A binder to this site on the carrier domain of the nonribosomal peptide synthetase acyN, from Ascocoryne sarcoides, faced a mixed surface. Acidic side chains, which are costly to remove from water without a polar partner, lay beside hydrophobic patches and exposed loop backbone. All structures and binding effects described here were predicted computationally, not measured.

Target sequence: APSNETEATILHVFADLFEIPEADIGVNTSLFEMGVSSIEIIKFKQRIQTELKLKVEIPVITMLTNPTIRGLAGTLETLM

Starting nanobody (VHH): EVQLVESGGGLVQPGGSLRLSCAASGFTFRVYQMSWVRQAPGKGLEWIGRIRLRDRTDYNPSLKSLVTISRDNSKNTLYLQMNSLRAEDTATYYCARGMSPIELLGIIITYPAYWGQGTTVTVSS

The two are predicted to dock like this:
Amino acid sequence: APSNETEATILHVFADLFEIPEADIGVNTSLFEMGVSSIEIIKFKQRIQTELKLKVEIPVITMLTNPTIRGLAGTLETLM
Amino acid sequence: EVQLVESGGGLVQPGGSLRLSCAASGFTFRVYQMSWVRQAPGKGLEWIGRIRLRDRTDYNPSLKSLVTISRDNSKNTLYLQMNSLRAEDTATYYCARGMSPIELLGIIITYPAYWGQGTTVTVSS
């Protein structure tokens, strides 16, 4: 389960984009193991930027080096 | 613990059809991508295809007209339907959770994949 508002927002975005119940998505489950495509990673990144109201773009490499909701949330909090 | 058990292999005549099953346990089946891979006697591994989120599938182009991958998330079961079988389709067939290595946005990513024990299909007249 998400432990803060950033994790919860990212989880919500993922669940919405992929039409999966939030309850089925672990915050430590890897995007790679779920089989997301390059295009889907870009869409996910863009939605996260919007929903978290980030003033900078998330680098693509950040998405690939932090492939879990919890890991990504932790890293993105340093950009906020 | 992640467990994958293939079944449904056996002897089939050329031109015949066969459906293989893969029973999965130990993870939330519907959110993980699943793959089928085969190994003919004396040959290397050959990727057949995968199924992933929203039940989207991708196939090896050389096999696309012969195979269909599906799954039943309520039964945690992955399927491989094979049609118009030929002697060259004789192989041990494996299901796997994941596919590694993969390429995303020009970057090669490696992660552990989990494999079943395999089920053997023999196509012989």

Numbering ran sequentially along each chain, not by an antibody scheme. In the starting model, the binder's CDR1 loop lay against target D24, T29 and E33, CDR2 reached from target F18 to E40, and CDR3 covered the area around target F32 and L64. Each mutant was made from the template, meaning the best design so far, and all changes were in the binder.

## Mutant 1: Y32W/L53H/L104I

Y32W/L53H/L104I ranked far lower than the starting design, which remained the template. Binder Y32 had rested on target T29 and E33, L53 on target F18, I20 and M34, and L104 on target F32, S37 and I41. The mutant could not be placed reliably. Polar histidine may have suited its hydrophobic surroundings poorly, but all three loops had changed at once.

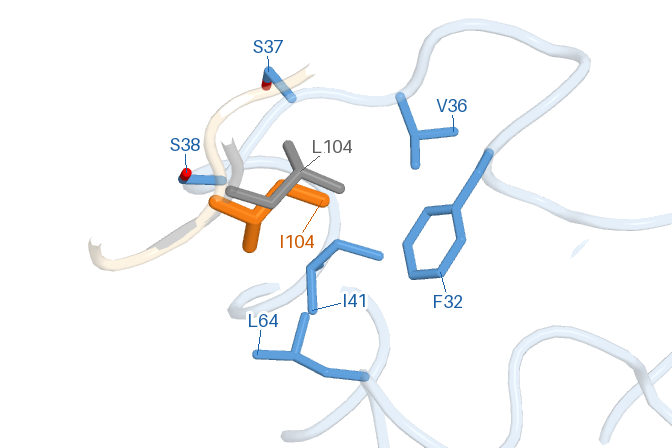
L104I is shown with the old side chain gray, the new one orange, and target residues including F32, S37 and I41 blue. The close-ups each come from a single predicted structure, whose polar contacts are dashed; a bond that most other predictions lack is treated as absent in the text.

## Mutant 2: R54L/I102V/L105D

R54L/I102V/L105D ranked about level with the template and was not kept. In CDR2, L54 still touched target F18 and E19 but could not form arginine's salt bridge to E19. In CDR3, V102 lost target F32, and D105 gave up leucine's contacts with target S38, I42, V60 and L64. These losses did not explain the unchanged ranking, although one change may have offset another.

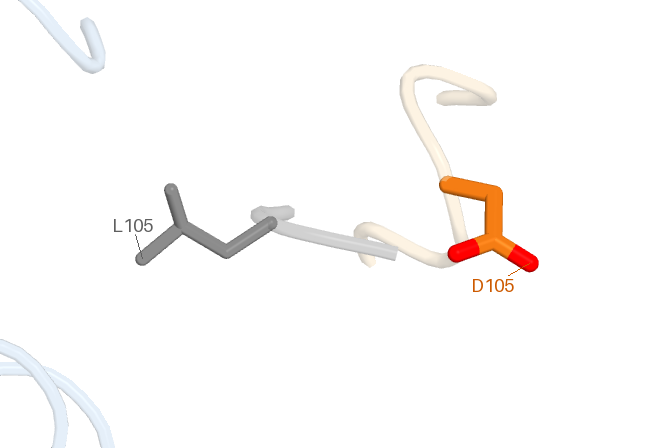
L105D is shown with the old binder laid onto the new pose and no target residue near enough to draw.

## Mutant 3: T28I/R54Y/R56G

T28I/R54Y/R56G was predicted to impair binding severely. Binder T28 in CDR1 had only grazed target D24, whereas R54 and R56 had formed salt bridges to target E19 and E40. No dependable complex emerged. Removing two positive charges facing an acidic surface was a plausible cause, though no change was isolated.

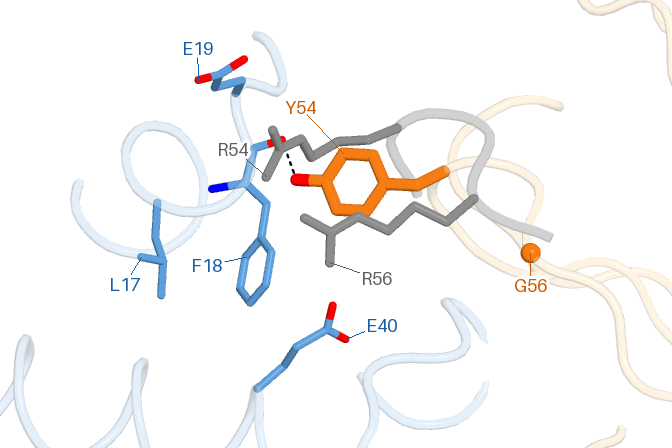
R54Y/R56G appears beside target L17, F18, E19 and E40.

## Mutant 4: L53V

L53V underperformed in silico. Leucine in CDR2 had spanned target F18, I20 and M34, while valine reached only I20, and neighbouring binder R54 also lost its packing against target F18. Valine is shorter and branches closer to the backbone, so this patch probably required reach as well as hydrophobicity.

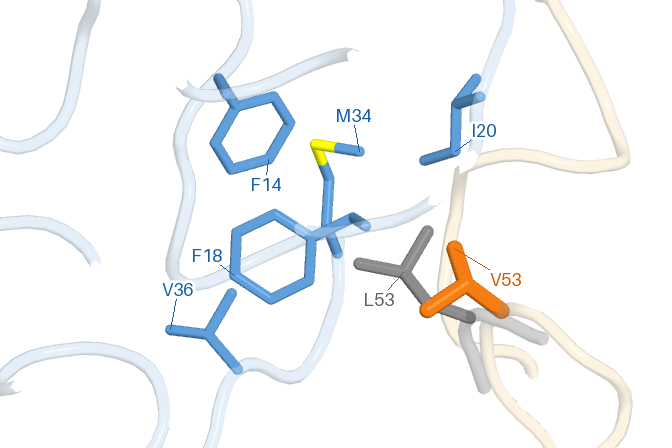
L53V is shown among target F14, F18, I20, M34 and V36.

## Mutant 5: V31F/R50H/I107F

V31F/R50H/I107F was expected to reduce affinity. Binder V31 had nestled against target I20, D24 and M34, R50 had brushed target G35, and I107 had met target L64. Two new phenyl rings may have crowded spaces filled by smaller side chains, but the mutant's placement was too uncertain to tell.

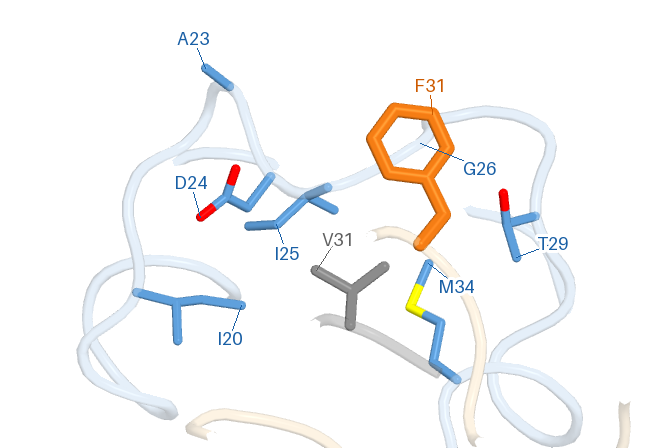
V31F is drawn with target residues including I20, D24, T29 and M34.

## Mutant 6: R54Q

R54Q was predicted to improve binding and became the template. Arginine had lain against target F18 and paired with E19, whereas glutamine only skimmed target L17, F18 and E19. The contacts did not explain the gain. One possibility was that the salt bridge had not repaid the cost of desolvating and immobilising a long, charged side chain.

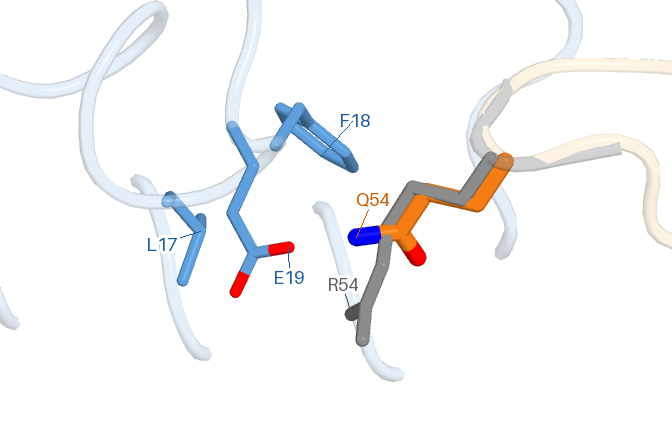
R54Q appears next to target L17, F18 and E19.

## Mutant 7: Y32A/I107V/Y111N

Against the R54Q template, Y32A/I107V/Y111N ranked lower. Binder A32 lost target T29 and scarcely reached E33, N111 kept target F32 but lost E33, and V107 still met target L64. Both tyrosines had covered target E33, so the loss of their broad rings was a reasonable explanation, although their shares could not be separated.

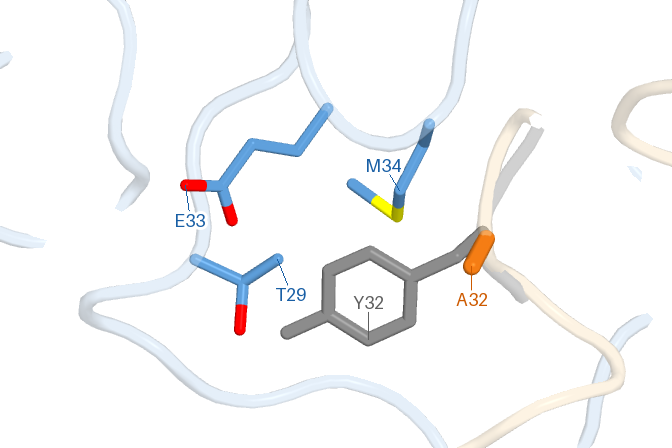
Y32A is shown with target T29, E33 and M34.

## Mutant 8: I109L

I109L was expected to reduce affinity. Isoleucine in CDR3 had leaned on target F32, but leucine found no stable contact, and new packing by binder L53 and Q54 apparently did not compensate. Because the two side chains are isomers, the result suggested that the position of the branch mattered here.

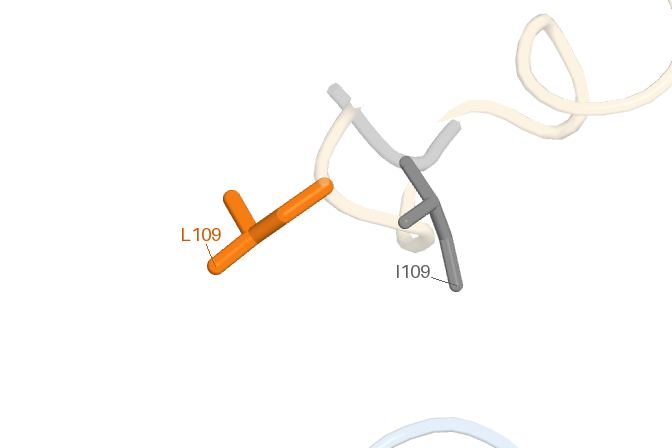
I109L is shown with the old binder overlaid on the new pose and no target residue within drawing range.

## Mutant 9: T28D/Q33E/E103N

T28D/Q33E/E103N underperformed badly in silico and gave no trustworthy pose. Binder Q33 in CDR1 had hydrogen-bonded to the backbone of target F32 and E33 and lain over M34 and G35. Binder T28 had touched target D24, and E103 had grazed target S38. Glutamate lacks glutamine's side-chain hydrogen-bond donor, and the two new CDR1 carboxylates may also have been repelled by the acidic target.

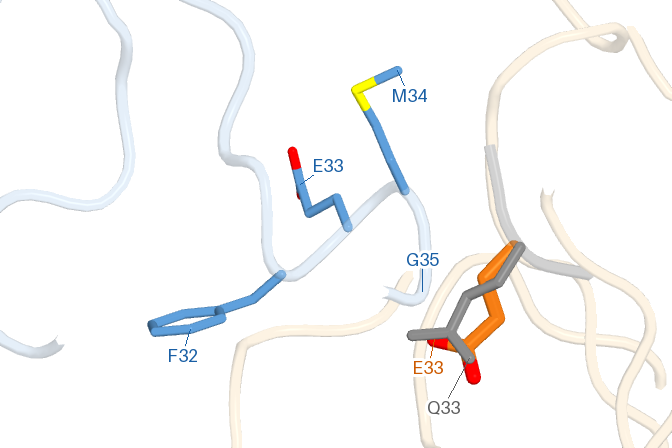
The binder change Q33E is drawn against target F32, E33, M34 and G35.

## Mutant 10: R52K

R52K was predicted to impair binding greatly. The CDR2 arginine had both hydrogen-bonded to the backbone of target G35 and formed a salt bridge with target E40. Lysine did neither, making only glancing contact with target M34 and G35. Positive charge alone therefore seemed insufficient, probably because arginine's flat guanidinium group can donate hydrogen bonds across a wider span.

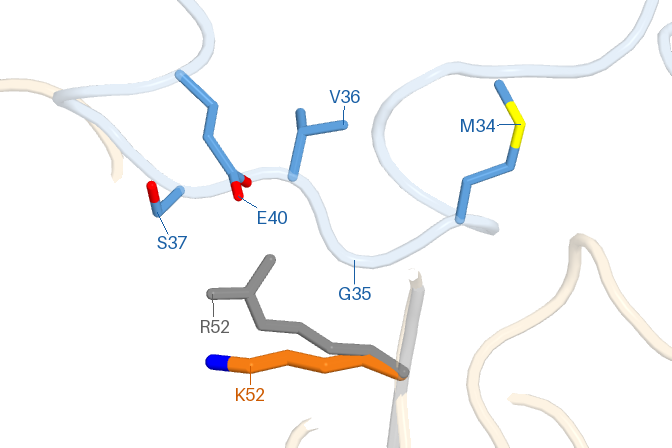
R52K appears with target M34, G35, V36, S37 and E40.

## Mutant 11: V31W

V31W ranked lower than the template. Valine had sat against target I20 and D24. Tryptophan instead lay along target D24, I25 and G26 and hydrogen-bonded to the backbone of A23, while binder T28 lost target D24. The large ring may have displaced CDR1 at a cost that its new contacts did not cover.

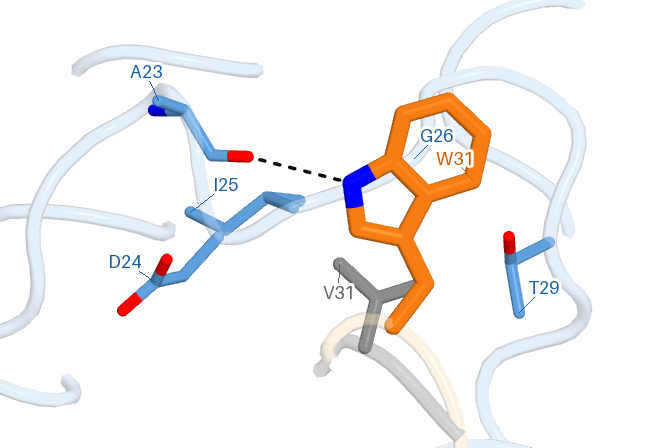
V31W is shown near target A23, D24, I25, G26 and T29, with the old binder laid onto the new pose.

## Mutant 12: V31W/R52H/I102K

A large reduction in affinity was expected for V31W/R52H/I102K, which had no reliable bound model. Binder V31 had contacted target I20 and D24, R52 target G35 and E40, and I102 target F32. Tryptophan had already ranked lower alone. Histidine was probably too short to replace arginine, and lysine may have brought charge onto a hydrophobic patch.

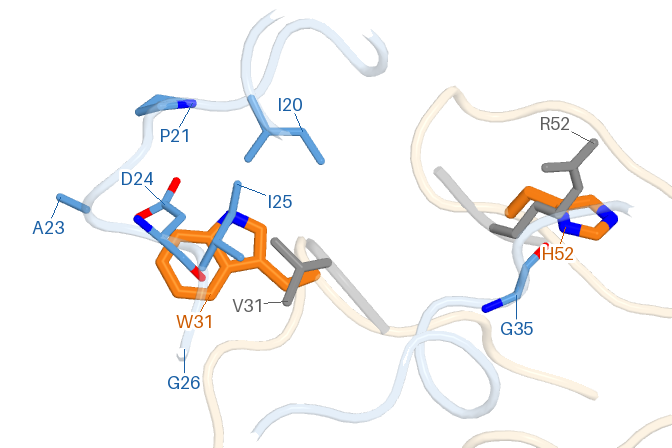
V31W/R52H is shown near target I20, D24 and G35, with the mutant laid onto the earlier design's pose.

## Mutant 13: T28N/R52E/L105G

T28N/R52E/L105G ranked far lower, and its position on the target was unresolved. R52E reversed the charge facing target E40, likely turning attraction into repulsion. L105G removed a side chain that had reached target I42, V60 and L64, and T28N altered the residue beside target D24, so the charge reversal could not take all the blame.

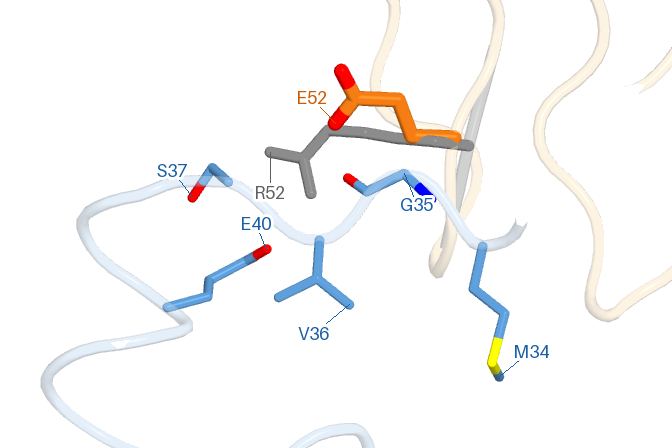
R52E is drawn beside target M34, G35, V36, S37 and E40.

## Mutant 14: L105D

On its own, L105D underperformed in silico. Leucine had made a backbone hydrogen bond to target S38 and packed against S38, I42, V60 and L64. Aspartate only brushed target V60, and binder E103 took over the bond to S38. A carboxylate probably suited this mostly nonpolar patch poorly, which suggested that the accompanying changes in mutant 2 had masked a cost.

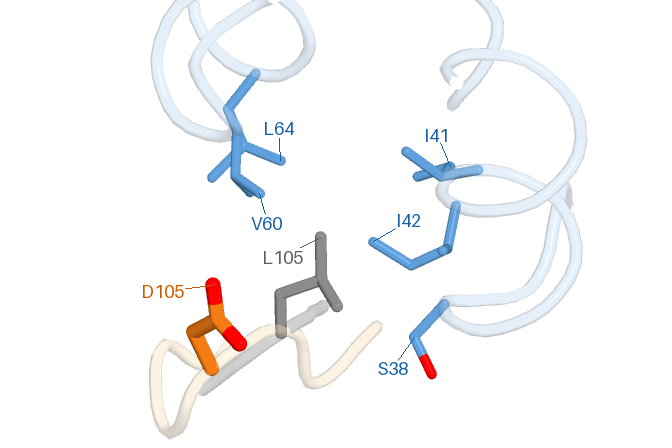
L105D appears with target S38, I41, I42, V60 and L64.

## Mutant 15: L53F/Q54G/I102F

L53F/Q54G/I102F was expected to enhance affinity and became the template. Where binder L53 had met target F18 and I20, F53 also reached F14, M34 and V36. Where binder I102 had met only target F32, F102 added V36, S37, S38, I41 and L64. Binder G54 hardly touched the target, R50 gained a hydrogen bond to the backbone of target G35, and R56 exchanged its salt bridge with target E40 for a bond to the backbone of F18. The rings plausibly filled both hydrophobic patches more fully, and glycine may have let CDR2 adjust, but the credit belonged to the set.

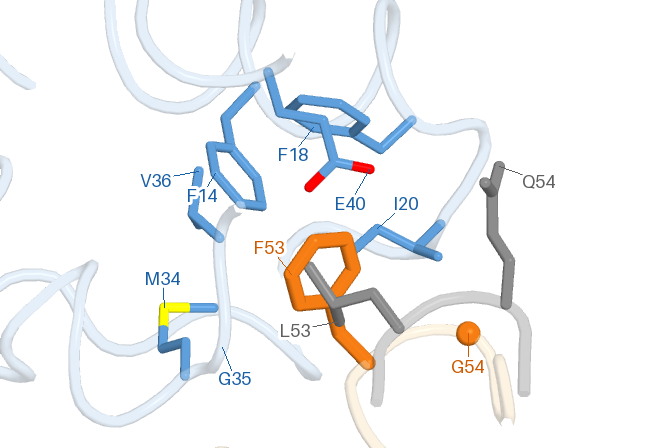
L53F/Q54G is shown among target residues including F14, F18, I20, M34 and V36.

## Mutant 16: F53L/E103G/I109P

F53L/E103G/I109P ranked far below the new template. Binder L53 contacted the same target residues as phenylalanine had, G103 lost a marginal contact with target S38, and P109 kept target F32 but lost L64. Binder R50 and R56 also lost their hydrogen bonds to the target backbone. Glycine loosens a backbone and proline restricts it, so CDR3 may have been disturbed, although a cost from the smaller leucine could not be excluded.

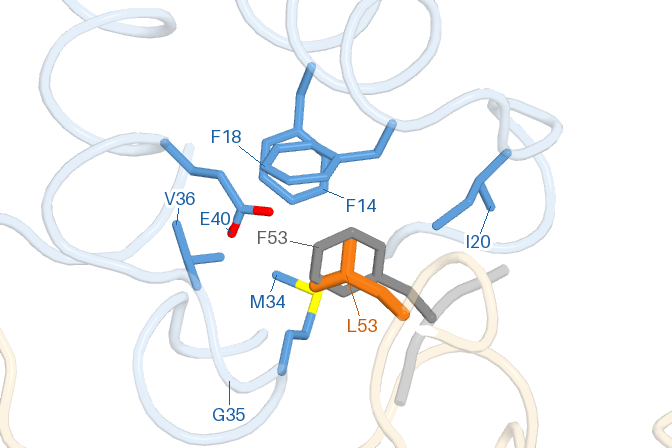
F53L is drawn with target residues including F14, F18, I20, M34 and V36.

## The resulting design

Mutant 15 was the best overall, differing from the start by L53F/R54G/I102F. It ranked far higher than the starting design, and its interface was predicted with moderate confidence.

Final sequence: EVQLVESGGGLVQPGGSLRLSCAASGFTFRVYQMSWVRQAPGKGLEWIGRIRFGDRTDYNPSLKSLVTISRDNSKNTLYLQMNSLRAEDTATYYCARGMSPFELLGIIITYPAYWGQGTTVTVSS

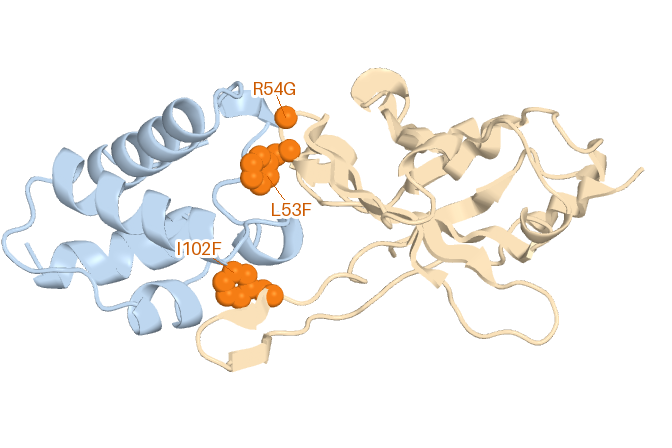
The whole final complex is shown with the target pale blue, the binder pale orange, and side chains that differ from the start as orange spheres.

The predictions favored a polar centre flanked by hydrophobic packing. At the centre, binder Q33 bonded to the backbone of target F32 and E33, while R52 joined target G35 to E40, a role that even lysine did not fill. Binder Y32, Y111 and R97 surrounded target E33. On the flanks, the best design placed F53 against target F18, I20 and M34 and F102 against target F32, I41 and L64, together with glycine at 54. Single changes favored glutamine over arginine at binder position 54 and isoleucine over leucine at 109.

The predictions argued against replacing binder R52, shortening 53 to valine, enlarging 31 to tryptophan or putting aspartate alone at 105. Less directly, combined changes cautioned against adding acids to CDR1, removing both tyrosines, or introducing glycine and proline into CDR3.